Nanobody variants against a Poseidonibacter ostreae phosphate ABC transporter substrate-binding protein

Target (possibly one domain of the protein): MFLFFSINLNASSLAVIVSKDSSIENISKKELSKIFLSKTKKLPNGDKSLTLEYINKKYQSEFYKIVCNKNEKQLKKYWAKMIFTGRGQPPKKLKSIEELISFVQNNKNAISYIPTSHMNDNLKIIMEIR

Starting nanobody, numbered sequentially along the chain: QVQLVESGGGSVQAGGSLRLSCAASGQISSVYAFGWFRQAPGKEREGVAALFPRYGLTYYADSVKGRFTVSLDNAKNTVYLQMNSLKPEDTALYYCAAGLRNPGGGFDPERYDYWGQGTQVTVSA

This is the structural model for those sequences.
């Protein structure tokens, strides 16, 4: 029997990723929230964060609800205030998951999230989101 | 180099609606923020609404929140201010503005680089 430890796809839909070459091995939900809400500009190892995501409404909604406790309306309001006051800006958005993965693989300071089905050997999971 | 021309001002009774237009031309892709400001007689110019084209986000002064809506028509390069439920205290000369940098200080007029001539809105009781 394979097989499997093929697990129910619904059990773990998103992975928080860094480059395989990153010194970061794990991250708390609290620290991840600060990074993705631009409340800190630094990764846990002290390096300047290069925070990214790709354009996908489903995964964005899931990520920010679970990690930051913000729905779409709350998130828009949060970013409008942050941008208007000059205190921060949203993560850089890439148009495709392939572009995102390539960017993260090649940049030690990059942090992002992707569906777990898109993991590869040049990426490291530092947190799983259910 | 951005040019801005407002239109759509006029007189209306309290409770009425008006839509202001701000036709933008020139290097519009360089605009970080569009803003609407207003100045009533004897008062200082105040910010009303801001729109950030890159992010598709808007911000409103508390006094107009829920009544005014700012939007951008990219095909016409025109910023709109839809004003509903107008009150006599909304009477003012309304200005469209564009900034090339994050304004960063709320509705600080010094953070906006280009201005229109203004269009008058008068709301009678």

All structures and binding effects reported here are computed, and none is measured.

(1) F52Y/Y55H, placed in the starting design as the first baseline, appears highly unfavorable to predicted binding. In the baseline CDR2, F52 lies against target I83 and F84, while Y55 covers I83 and P90 and hydrogen-bonds to Q89. The variant adds a hydroxyl to one ring and shortens the other. It has no reliable docked position, so neither substitution can be singled out.

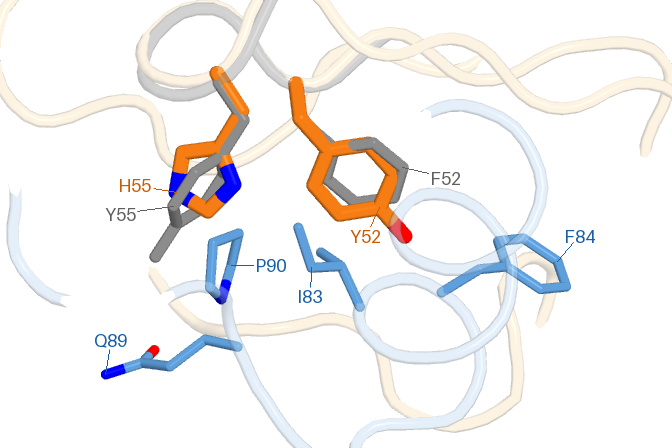
Y55H and F52Y are laid onto the baseline pose near target I83, F84, Q89 and P90, with old side chains gray, new ones orange and target residues blue. Each close-up shows one of several predicted models, with close polar atoms joined by dashes; the description keeps to bonds found in a majority of the models.

(2) Variant Y55H/D108E is a large predicted regression from the baseline. D108, in CDR3, has no persistent target contact, and glutamate preserves its charge. The binder again fails to settle in a defined pose. Suspicion falls on the shared Y55H, whose shorter side chain may serve the target's I83, Q89 and P90 less well in this background.

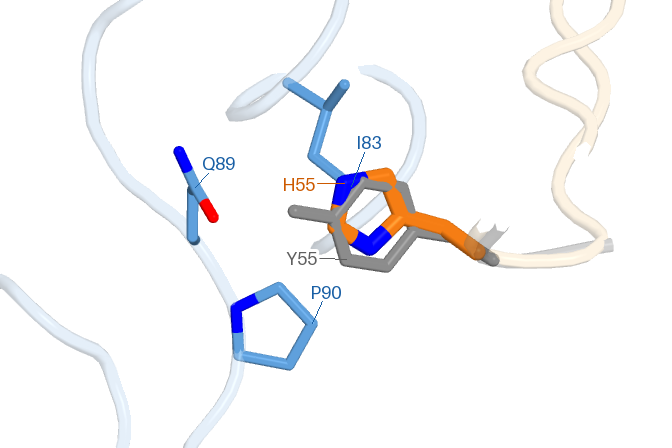
Y55H is shown with target I83, Q89 and P90.

(3) As a result of F52Y/D108E, predicted affinity increases, and this variant becomes the baseline. Y52 stays on target I83, but it and binder A50 no longer pack against F84. Binder G105 gains a backbone hydrogen bond with target T85, while E108 makes no lasting contact. The pair may reseat the binder in favor of CDR3 backbone pairing. Its success also implicates Y55H in the preceding losses.

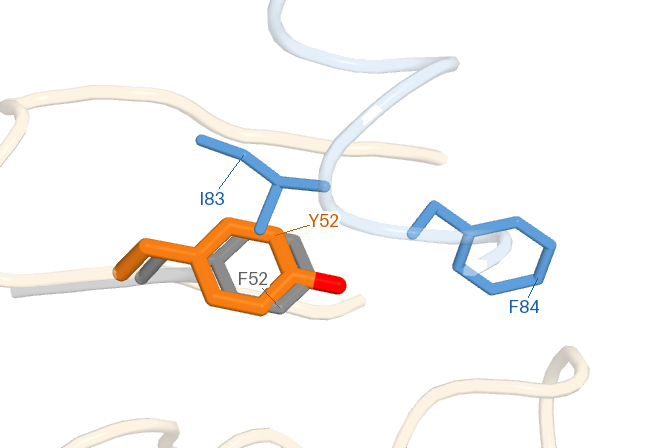
F52Y is shown with target I83 and F84.

(4) L57F/G106Y seems strongly unfavorable to binding in the model. L57 in CDR2 rests on the target helix at K76 and W79, and G106 in CDR3 forms a backbone hydrogen bond with target F84. A rigid ring may fit the helix less well than leucine, and tyrosine may crowd a close backbone approach. No dependable pose emerges to distinguish these possibilities.

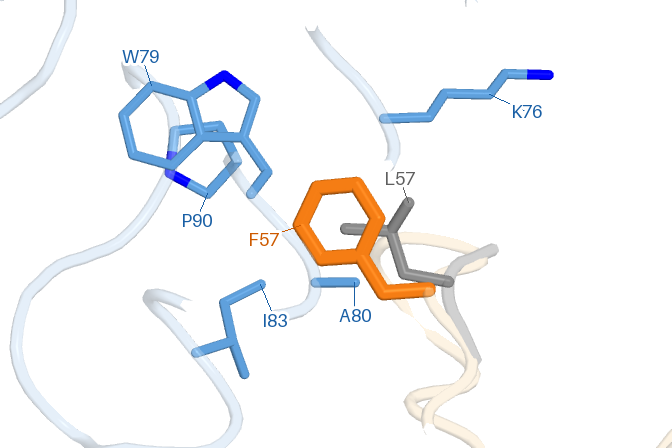
L57F is overlaid on the baseline pose beside target K76, W79, A80, I83 and P90.

(5) For Y55L/Y59V/N102W/G104A, the prediction is a steep regression, with the binder's placement unresolved. CDR2 gives up the Y55 ring and the Y59 ring, which spans target A80, K81 and F84. In CDR3, bulky tryptophan replaces N102, a hydrogen-bond partner of the target I83 backbone. Alanine adds a methyl at G104, which skims target F84, T85 and G86. Lost packing and new crowding could both contribute.

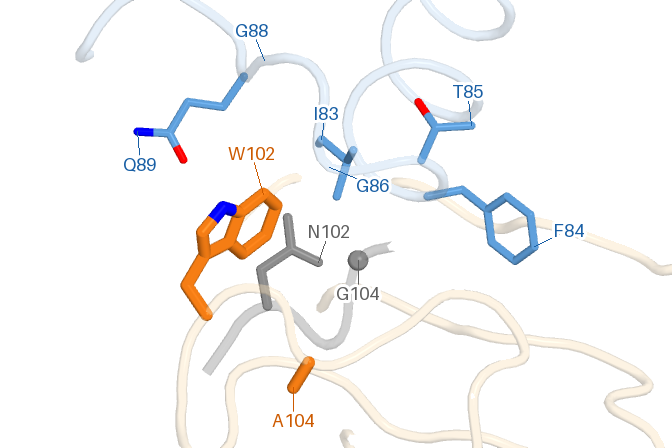
N102W and G104A are superimposed on the baseline pose near target I83, F84, T85, G86 and Q89.

(6) With Y32E/Y52F/Y55T/G106D, expected affinity drops sharply. Y32, in CDR1, only grazes target I83 and Q89, and Y52F restores a starting residue. Threonine probably offers too little surface to replace Y55 over target I83 and P90, and aspartate puts a charge where G106 meets the F84 backbone. These remain inferences, as the modelled orientation is uncertain.

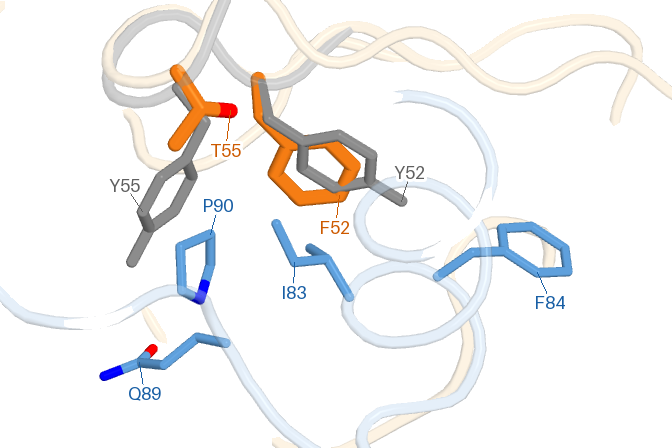
Y55T and Y52F are placed on the baseline pose with target I83, F84, Q89 and P90.

(7) Y59L/N102S appears highly unfavorable to predicted binding and yields no trustworthy complex. Leucine is hydrophobic but lacks the flat face that Y59 presents to target A80, K81 and F84. Serine is polar but may be too short to reach the I83 backbone as N102 does. Variant 5 alters the same positions and also fails, though neither variant separates their effects.

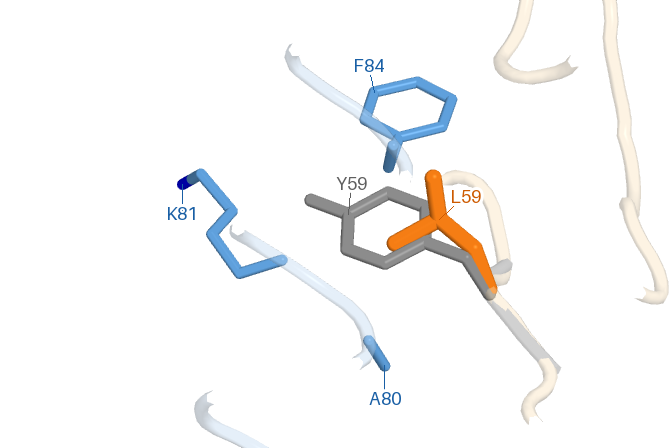
Y59L is overlaid on the baseline pose beside target A80, K81 and F84.

(8) Variant T58N/E110G is a predicted improvement and is carried forward as the baseline. Position 58 in CDR2 only brushes target A80 as either residue, and position 110 in CDR3 has no stable contact before or after. Elsewhere, binder Y32 now packs against target I83. Local contacts do not explain the gain, which may reflect a change in loop shape or the removal of a negative charge.

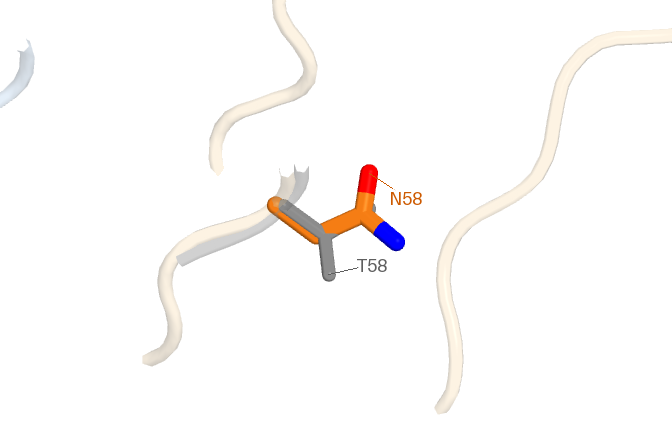
T58N is shown with no target residue close enough to draw.

(9) Following Y52D/Y55R/L57F/G106S, computed affinity falls steeply, and no clear binding mode remains. Charged side chains replace Y52 and Y55 over the nonpolar target I83, where shedding their water would be costly. The variant also repeats L57F against target K76 and W79 and adds a side chain at G106, so several causes are plausible.

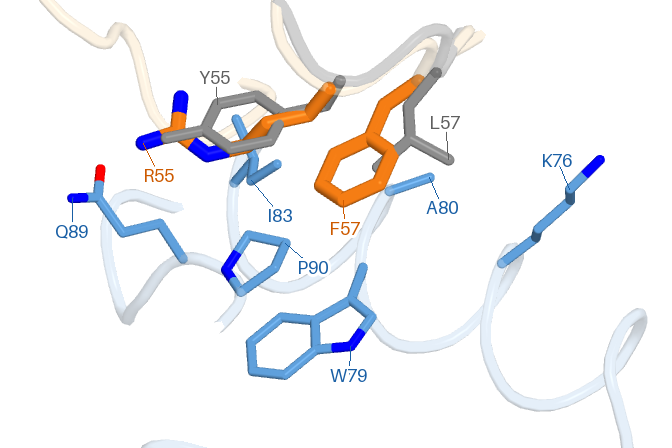
Y55R and L57F are laid onto the baseline pose near target K76, W79, A80, I83, Q89 and P90.

(10) V31I/Y52F/N58T/P103T seems unfavorable to predicted binding, although less so than the earlier losses. Positions 31 and 103 make no sustained contact in either form, and position 58 remains marginal. F52 and binder A50 regain packing on target F84, but hydrogen bonds disappear from binder Y32 to target Q89, N102 to I83 and G105 to T85. This largely reverses the contact changes of variant 3, suggesting that the residue at 52 influences how the binder sits. Extra packing on F84 evidently does not ensure a gain.

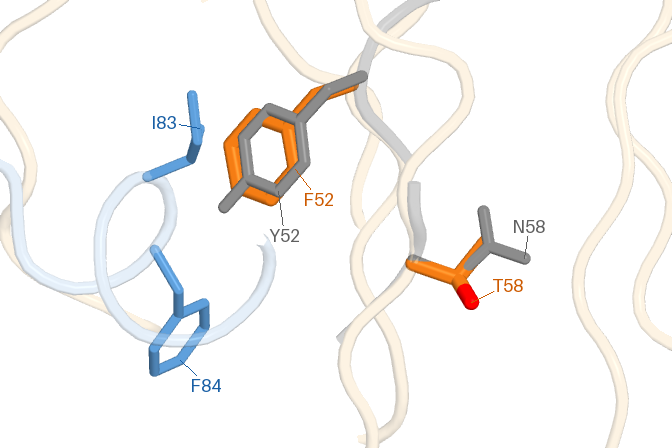
Y52F and N58T are shown with target I83 and F84.

(11) For G105S/F107I, the model gives a large regression and cannot place the binder with confidence. In the baseline CDR3, G105 pairs with the target T85 backbone and F107 lies against F84. Serine can make the same backbone bond but permits fewer loop conformations, and isoleucine gives up aromatic contact with F84. Either could unsettle the loop.

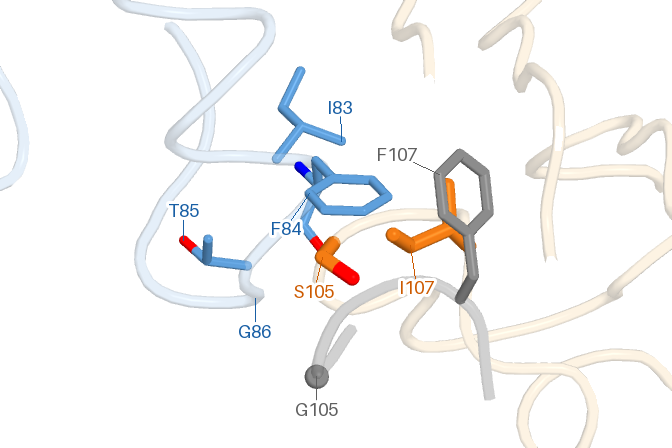
G105S and F107I are superimposed on the baseline pose near target I83, F84, T85 and G86.

(12) As a result of Y55Q/N58S, predicted affinity decreases sharply. Q55 still contacts target I83 and P90 but lacks the tyrosine's hydrogen bond to Q89, and binder Y32 loses its packing on I83. S58, like N58, is only at the fringe of target A80. A flexible amide may cover I83 and P90 less effectively than a ring, although N58S cannot be excluded as a cause.

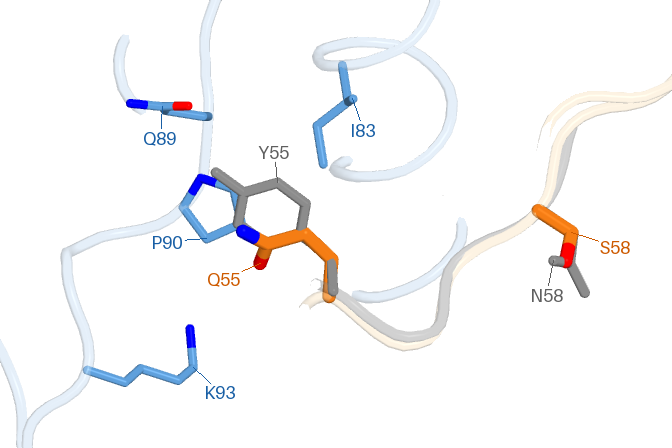
Y55Q and N58S are shown with target I83, Q89, P90 and K93.

(13) Y32S/L57P/Y59F/G105S appears very unfavorable to modelled binding, leaving the pose undetermined. Serine is probably too small to reproduce the contacts of Y32 with target I83 and Q89. Proline constrains CDR2 and shortens the side chain facing target K76 and W79, while G105S again restricts CDR3. Y59F removes only a hydroxyl, but its own effect cannot be read among these changes.

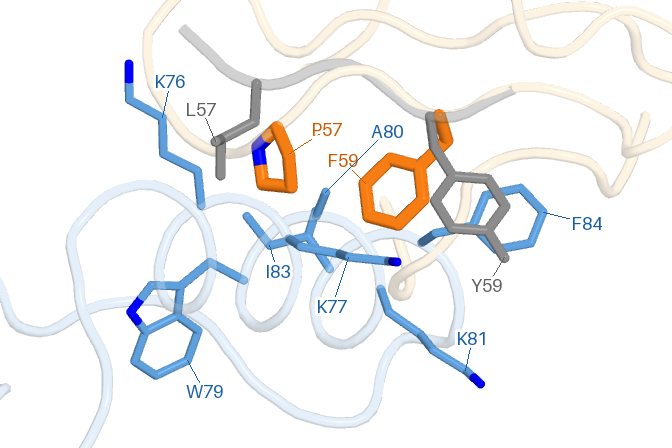
L57P and Y59F are placed on the baseline pose beside target K76, W79, A80, K81 and F84.

(14) Variant Y32M/Y59W/G105M/G106V is a large predicted regression without a credible docked structure. Methionine lacks the hydroxyl that Y32 can offer target Q89, and tryptophan enlarges the ring over A80, K81 and F84. Bulky residues also replace the glycines paired with the target F84 and T85 backbone. Obstruction of that close approach is a plausible cause, though it is not tested alone.

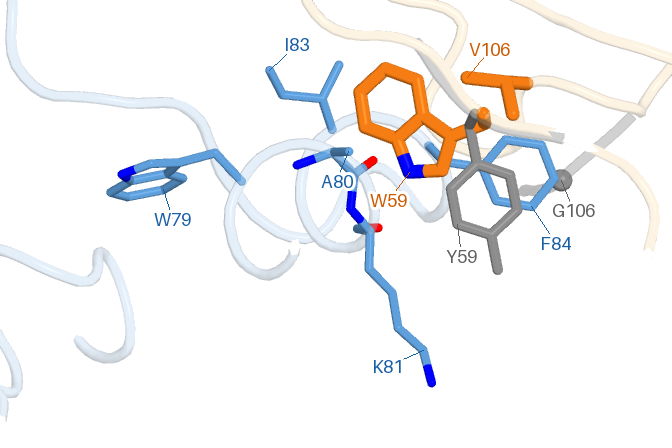
Y59W and G106V are overlaid on the baseline pose near target W79, A80, K81, I83 and F84.

(15) With Y32R/R54E/Y55H/G99M, predicted affinity increases, and the substitutions are retained. R32 leaves target I83 and only grazes Q89, while positions 54 and 99 have no regular contact before or after. H55 keeps a ring on target I83 and P90 without the hydrogen bond to Q89. CDR3 contacts shift: P103 now packs on target I83, and the bonds from N102 to I83 and G105 to T85 are lost, so these are dispensable here. Y55H accompanies large losses in variants 1 and 2, so its effect apparently depends on the surrounding sequence. No single substitution can be credited.

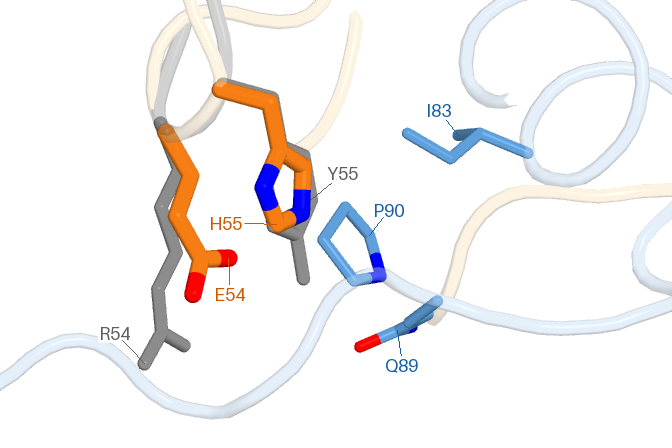
Y55H and R54E are shown with target I83, Q89 and P90.

Variant 15 is the best design overall. It carries Y32R/F52Y/R54E/Y55H/T58N/G99M/D108E/E110G, has a confidently modelled interface and is predicted to bind far better than the starting nanobody.

Final sequence: QVQLVESGGGSVQAGGSLRLSCAASGQISSVRAFGWFRQAPGKEREGVAALYPEHGLNYYADSVKGRFTVSLDNAKNTVYLQMNSLKPEDTALYYCAAMLRNPGGGFEPGRYDYWGQGTQVTVSA

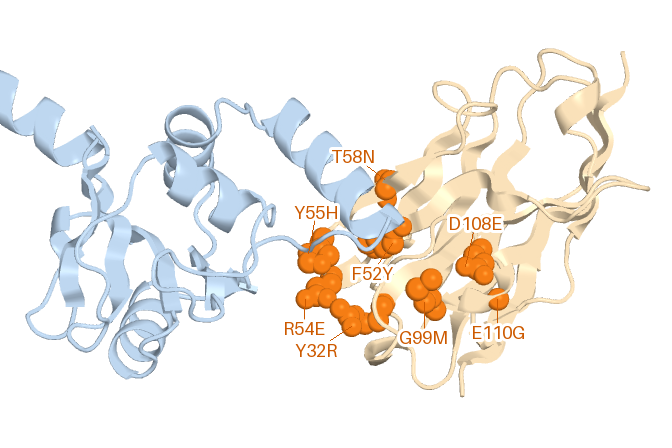
The final complex is shown with the target pale blue, the binder pale orange and side chains that differ from the start as orange spheres.

The predictions favor a binder that covers the largely nonpolar helical surface around target I83 and F84. Binder Y52, H55 and P103 gather on I83, with H55 extending to P90. L57 supplies an aliphatic side chain for target K76, W79 and A80, Y59 a flat ring across A80, K81 and F84, and F107 another ring on F84. In CDR3, the predictions favor keeping the glycine run, in which G104 and G106 form backbone hydrogen bonds with target I83 and F84. Position 55 does best with a ring: tyrosine or, in the final background, histidine.

The predictions disfavor variants that add side chains at 104 to 106, replace L57, Y59 or F107, or put a nonaromatic residue at 52 or 55. Each improvement includes substitutions outside direct contact, so peripheral positions are worth varying. Because every variant combines substitutions, these preferences are inferred rather than established position by position.